How can a small protein grip a surface that mixes exposed backbone, greasy side chains and scattered charges? Backbone needs hydrogen-bond partners, aromatic and aliphatic groups need close-fitting cover, and charges need water or a counterion. The target here is a response regulator from unclassified Chloroflexota, possibly just one domain of it, and the binder is an 86-residue minibinder. Every complex is modeled, so the binding outcomes drawn from them are predictions, with nothing measured.

Target sequence: MRGGTRGAFRFSRAWHRRCIAACMRIALVIEDDAATRRVIAQTLLQDGYGVAESVLPEPIPFVPALDVVVTDVVTAPDVASVRAWARSIDERFDVPVVIVTGRPEILAAGAAALGVADLVAKPFEMADLVERVSVAVAAHKLAIPPNRWN

Starting binder: DEEISAEEFAKDVEEAFKNGKINAREALAIVFLILQELKKMAKEKLKPYIDKFEQKIEEISKNPDKLLDFLKEFIEFIKKLEEENQ

Here is the predicted structure of the unmutated complex.
């Protein structure tokens, strides 16, 4: 890139076309580690998601038409706290939650006990994350009324 | 052309909404996504202004009758942001 136009914000025509075609899926990535957060976000962007990013304890932004939350739970002290937090996301957004964690006690608890769509162990392969997120979104859409914003 | 400017993109969103190609929910989601990408591109000093504008999205989601005026405001915000980013 030869420095581009200063002060000009430019977007790819491909991304513009996906947005206007109204087939964009939106993911919220909550991960404290900046490098990991960027990898997850970039992976989802390449798979066609629009991506919002957040870091706890900052307030989670309003995300219109959100389809999935992909989140680490490193700050939660125990399994009950992870479950409560996942429930709070469900109450606010009514979307599938995919937890990404290296904590063995959380992984051992299992997705159903936590009330989440899936668990992904750290370290993870990007293709596995993409597949699990895709499955979670698809499964949730089969269960949701089309007019969740209204 | 492989790229589109933020201003042209915002105008296309307004036009798509006015022509019924996209509905209010879709238009607002696209504005939100554009703002997320602008936060990655903009100088650090401008990020609080982008955050402040983004806060209006929740209000508009509750009052979609105001969306057309909001889309015009978004186009003007983009113009100002581009001036300030130089």
């Amino acid at each position: 890139m030869r420095g581009g136009t200063r002060g000009a914000f430019r977007f790819s025509r491909a991304w513009h076309r996906r947005c206007i075609a109204a087939c964009m899926r939106i993911a919220l990535v909550i991960e404290d580690d900046a490098a990991t957060r960027r990898v997850i976000a970039q992976t989802l962007l390449q798979d066609g998601y629009g991506v919002a990013e957040s870091v706890l304890p900052e307030p989670i932004p309003f995300v219109p038409a959100l389809d999935v939350v992909v989140t680490d739970v490193v700050t939660a002290p125990d399994v009950a706290s992870v479950r409560a937090w996942a429930r709070s996301i469900d109450e606010r957004f009514d979307v599938p939650v995919v937890i990404v964690t290296g904590r063995p006690e959380i992984l051992a608890a299992g997705a159903a006990a936590l009330g989440v769509a899936d668990l992904v162990a750290k370290p993870f392969e990007m293709a596995d994350l993409v597949e699990r997120v895709s499955v979670a979104v698809a499964a949730h859409k089969l269960a949701i009324p089309p007019n969740r914003w209204n | 052309d492989e790229e589109i400017s933020a201003e042209e993109f915002a105008k296309d969103v307004e036009e798509a909404f006015k022509n019924g190609k996209i509905n209010a929910r879709e238009a607002l989601a696209i504005v939100f996504l554009i703002l997320q990408e602008l936060k990655k591109m903009a100088k650090e000093k401008l990020k609080p202004y982008i955050d402040k504008f983004e806060q209006k999205i929740e209000e508009i989601s509750k009052n979609p009758d105001k969306l057309l005026d909001f889309l015009k405001e978004f186009i003007e915000f983009i113009k100002k942001l581009e001036e300030e980013n130089q």

The binder lays a short strand alongside the target's strand and sets its helices against the surrounding surface. Each variant is built on and compared with the baseline, the best design so far, initially the starting binder. Mutations are always in the binder, and target residues are marked as such.

What happens with A29->D + E82->D, in helices 2 and 4?

Prediction: Binding is much weaker. D29 puts a carboxylate against the target's I26, where shedding water is probably costly. The shorter D82 keeps its hydrogen bond to the backbone of target F9 but covers less of that loop. Either could contribute.

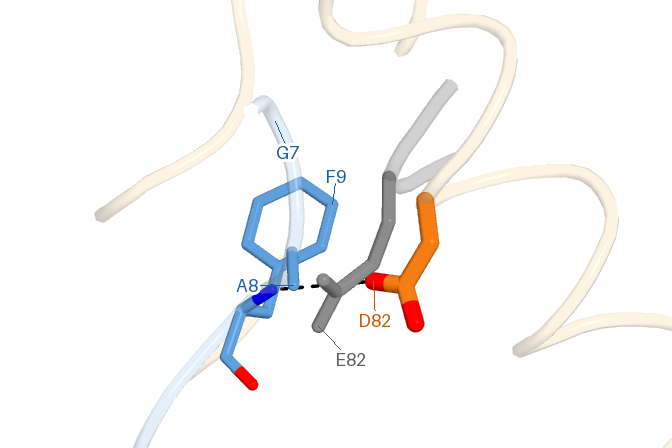
E82->D beside target G7, A8 and F9, with the old side chain gray, the new one orange and target residues blue. In every panel, a dashed line is a polar contact in that particular model; the discussion ignores those that don't recur across predictions.

How does I4->V + S5->T + M41->Q fare?

Prediction: It performs about the same in silico, so the baseline stays. In the strand, V4 keeps the backbone pairing with target F11 but loses side-chain contact with target R13, while T5 only grazes the target. In helix 2, Q41 trades contact with target F11 for a hydrogen bond to the backbone of target R10. The salt bridge from binder E3 to that arginine disappears. Gains and losses may cancel.

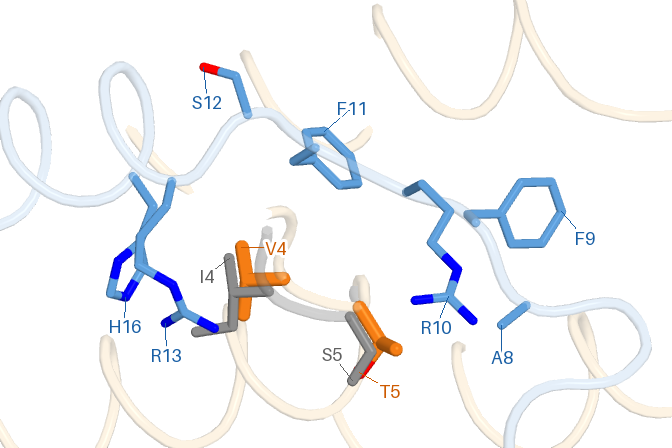
I4->V + S5->T with target residues A8 through R13 and H16.

What about M41->W + S61->M, in helices 2 and 3?

Prediction: The variant underperforms in silico. W41 adds target R10 to its contacts with target F9 and F11, and M61 adds target P64 and a backbone hydrogen bond to target W149. These gains do not explain the decline.

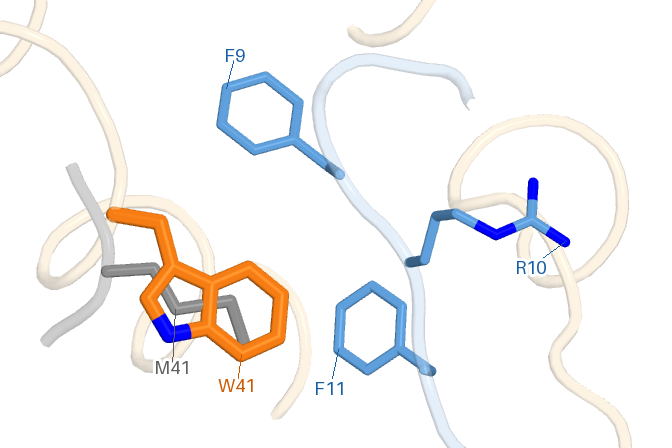
M41->W with target F9, R10 and F11.

What follows from A24->F + L33->P + A42->Q?

Prediction: The design is far less likely to bind, and the model cannot place it reliably. In the baseline, L33 nestles among target W15, M24, I26 and G50. Proline would reduce that cover and disrupt helix 2, making it the likeliest culprit, although the other mutations also alter positions near target W149 and F9.

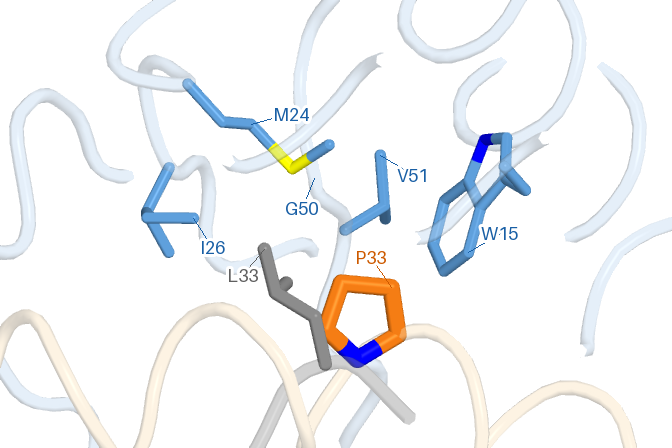
L33->P with target W15, M24, I26, G50 and V51.

How does I4->V + I34->V compare?

Prediction: Expected binding is essentially unchanged, and neither mutation is kept. V4 again preserves the strand pairing. V34, in helix 2, stays against target F11 and also meets target W15. Both positions appear to tolerate a slightly smaller hydrophobic group.

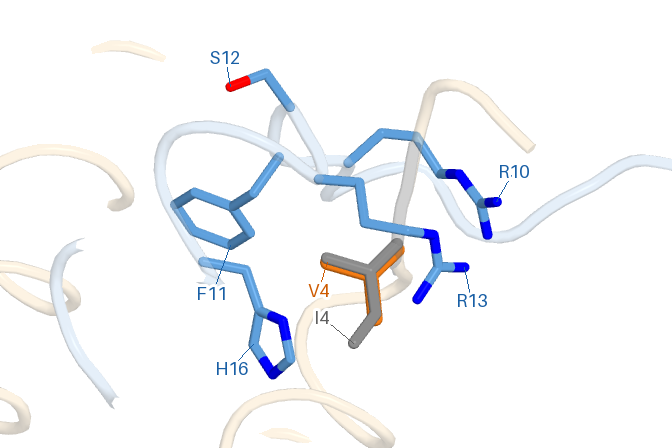
I4->V with target R10 through R13 and H16.

What is the effect of F9->E + L33->Q, in helices 1 and 2?

Prediction: Binding is far weaker, with no dependable model of the complex. The binder's F9 normally lies among target F11, W15, H16 and C19, and L33 covers the adjoining patch. Charged and polar replacements presumably make poor partners for this largely nonpolar surface, though their effects cannot be separated.

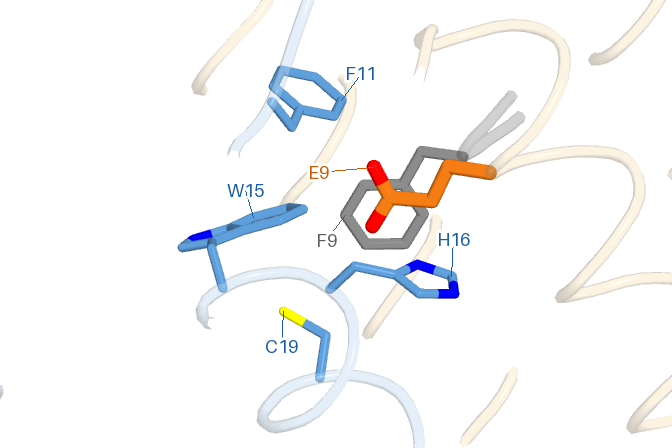
F9->E with target F11, W15, H16 and C19.

Where does I4->M + S61->L leave the design?

Prediction: The pair is expected to hurt binding. M4 keeps its backbone bond to target F11 but loses side-chain contact with it, and binder E82 loses its hydrogen bond to target F9. L61 reaches target P64 and W149 much as methionine does, again without a net benefit.

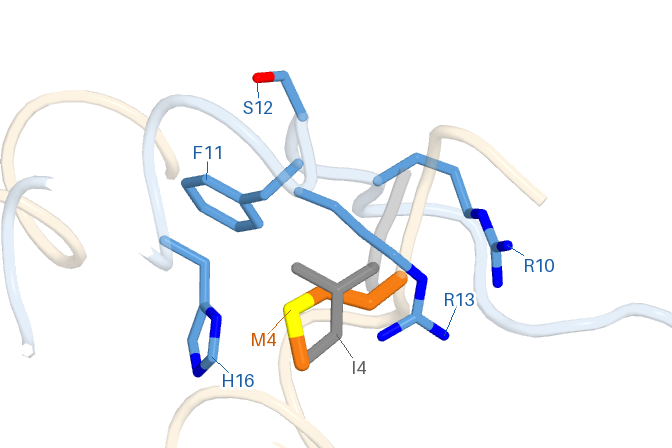
I4->M with target R10 through R13 and H16.

What does S5->T + R25->M do?

Prediction: It outperforms the baseline in silico and replaces it. T5 now rests against target A8. In helix 2, R25 lies against target A65 and W149, whereas M25 only brushes target P64 and A65. Removing a charge beside nonpolar residues may help, but neither mutation is tested alone, and T5 also appears in an earlier neutral variant.

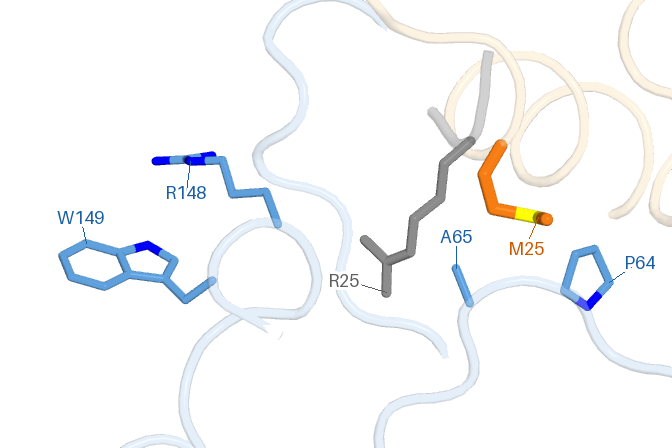
R25->M with target P64, A65, R148 and W149.

With T5 and M25 in place, how does E3->A + A6->E fare?

Prediction: By the model, binding is much less likely. A3 still touches target R10, but the backbone hydrogen bond to target R13 is gone. E6, early in helix 1, loses both the backbone pairing with target F9 and contact with target F11. Binder L38 and M41 also leave target F11, suggesting that a larger, charged residue at position 6 pries this region apart.

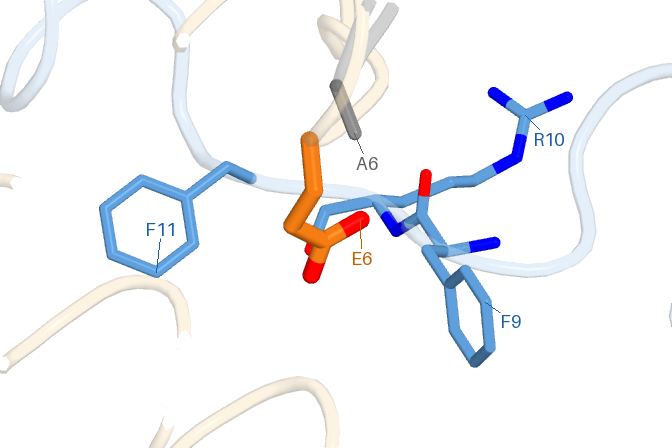
A6->E with target F9, R10 and F11.

What comes of I30->V + L33->N + I34->Q, all in helix 2?

Prediction: The variant underperforms badly in silico. V30 shifts from target C19 to I20, while N33 and Q34 present amides to target W15 and F11, respectively. Binder A6 loses its backbone pairing too. New salt bridges from binder E2 and D12 to target R13 apparently cannot make up for a more polar central face.

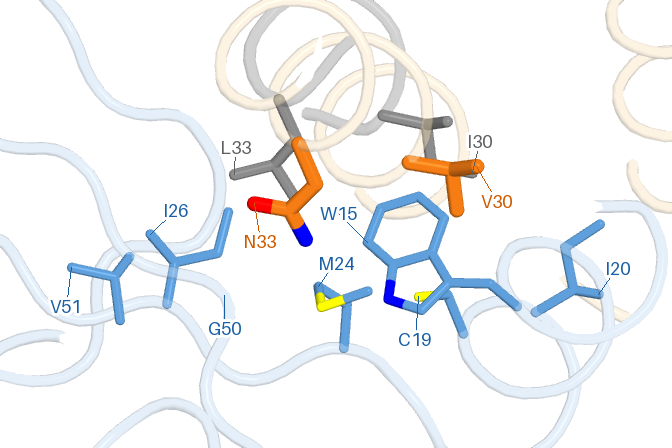
L33->N + I30->V with target W15, C19, I20, M24, I26, G50 and V51.

How does the binder respond to L28->F + A42->T?

Prediction: Binding is weaker. F28, in helix 2, makes fuller contact with target P64, but T42, in the loop after that helix, only skims target F9, against which alanine fits. The loss may outweigh the gain, though the contacts do not settle it.

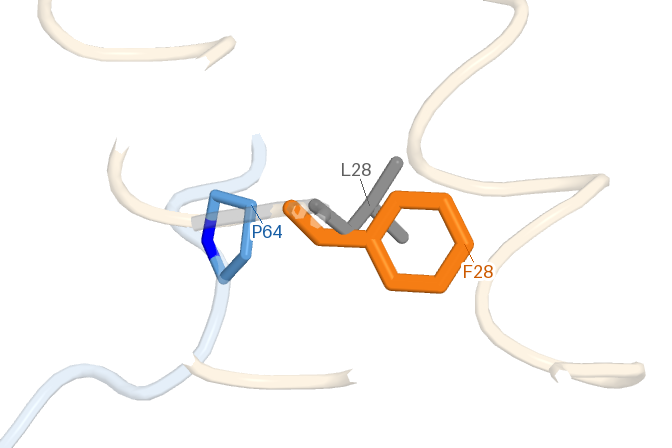
L28->F beside target P64.

What about F9->M + I34->Y?

Prediction: These mutations are expected to hurt binding. M9 retains target F11 and H16 but no longer reaches target W15 or C19. Y34 leaves target F11 for W15 and hydrogen-bonds to target H16. Hydrophobic character alone seems insufficient here, and the shapes of the original side chains probably matter.

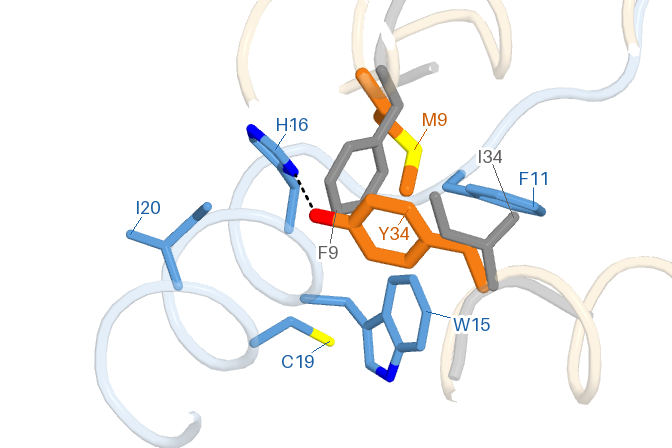
F9->M + I34->Y with target F11, W15, H16, C19 and I20.

What results from I4->Y + E82->Y?

Prediction: The design is less likely to bind, by the model. Y4 gains a hydrogen bond to target R13 but, like methionine, loses side-chain contact with target F11. Y82 lies along target G7, A8 and F9 without the hydrogen bond that glutamate accepts from the backbone there. Either loss could matter.

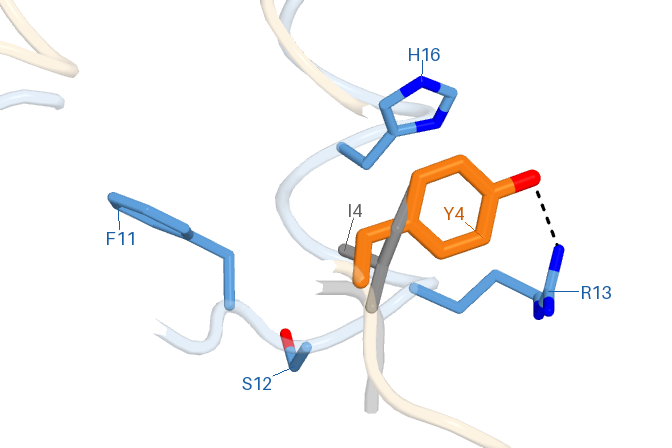
I4->Y with target F11, S12, R13 and H16.

How does E26->P + F32->L + K56->R compare?

Prediction: Binding is stronger, and all three mutations enter the baseline. P26 gives up contact with target A22 and sits near the start of helix 2, where proline is more easily accommodated. L32 keeps target V63 but releases target A52 and P64. Binder L28 and A29 settle against target P64 and I26, respectively, so the helix may seat better. Position 56, in helix 3, has no lasting target contact before or after. No single mutation can be credited.

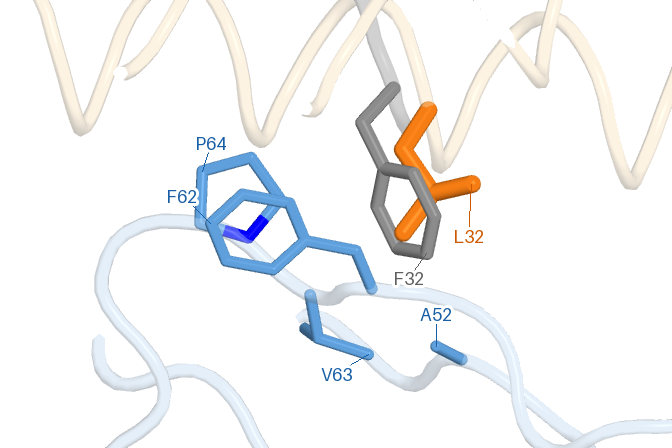
F32->L with target A52, F62, V63 and P64.

On that baseline, what does V13->L + I22->F + S61->W do?

Prediction: It underperforms in silico. The loop residue F22 presses against target I20, but L13 in helix 1 makes no steady target contact, and binder A16 loses its contact with I20, perhaps crowded out. W61 meets target F62 just as serine does, so its bulk finds no new partner.

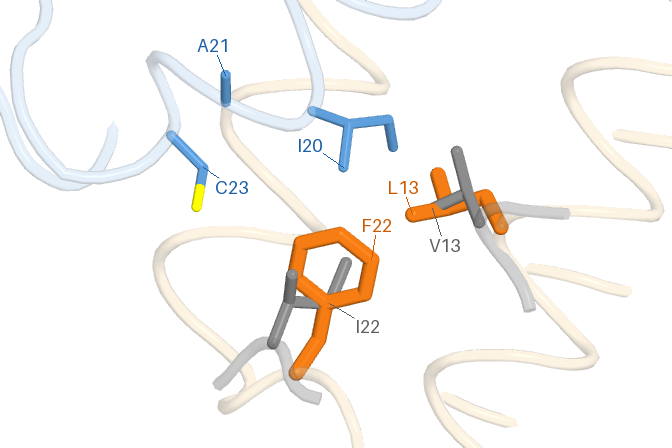
I22->F + V13->L with target I20, A21 and C23.

What happens with A16->L + E54->I, in helices 1 and 3?

Prediction: The pair is expected to help binding and becomes the baseline. L16 offers target I20 more nonpolar surface than alanine does, and binder I30 now joins it there. I54, like the glutamate it replaces, only grazes target P61. Better cover of target I20 is a plausible explanation, though the mutations are not separated and binder D12 and A42 lose some contact.

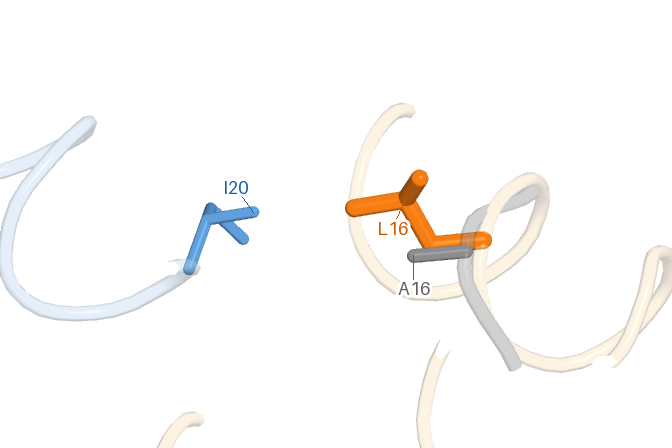
A16->L beside target I20.

The best design overall carries S5->T + A16->L + R25->M + E26->P + F32->L + E54->I + K56->R. Its predicted binding is far stronger than the starting binder's, and its interface is modeled with confidence.

Final binder: DEEITAEEFAKDVEELFKNGKINAMPALAIVLLILQELKKMAKEKLKPYIDKFIQRIEEISKNPDKLLDFLKEFIEFIKKLEEENQ

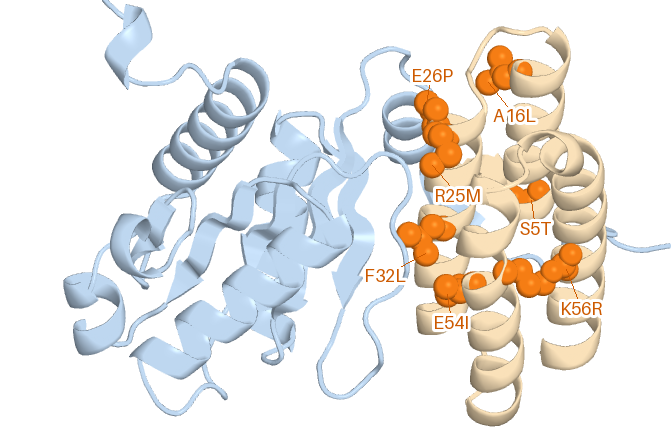
The whole final complex, with the target pale blue, the binder pale orange and side chains that differ from the start shown as orange spheres.

For this target, the predictions favor backbone pairing beside a well-fitted hydrophobic face. Binder positions 2, 4 and 6 pair with target R13, F11 and F9, respectively, with isoleucine or valine preferred at 4 and a small alanine at 6. Aromatic F9 and aliphatic I30, L33 and I34 (or valine) on the binder cover the surface around target F11, W15 and C19. Binder L38 and M41 flank target F9, with glutamine tolerated at 41, and E82 bonds to that residue's backbone. Moderate nonpolar side chains suit position 16 against target I20, and positions 25, 28 and 32 along target F62 to P64. In the final model, binder K39 and K40 form salt bridges with target E58 and E53, though these are untested by mutation.

The predictions disfavor variants with charged or polar groups at binder positions 6, 9, 29 or 33, proline in the middle of helix 2, or extra bulk at 4 or 61. Because the mutations come in groups, these preferences are inferences, and added contacts alone do not reliably improve predicted binding.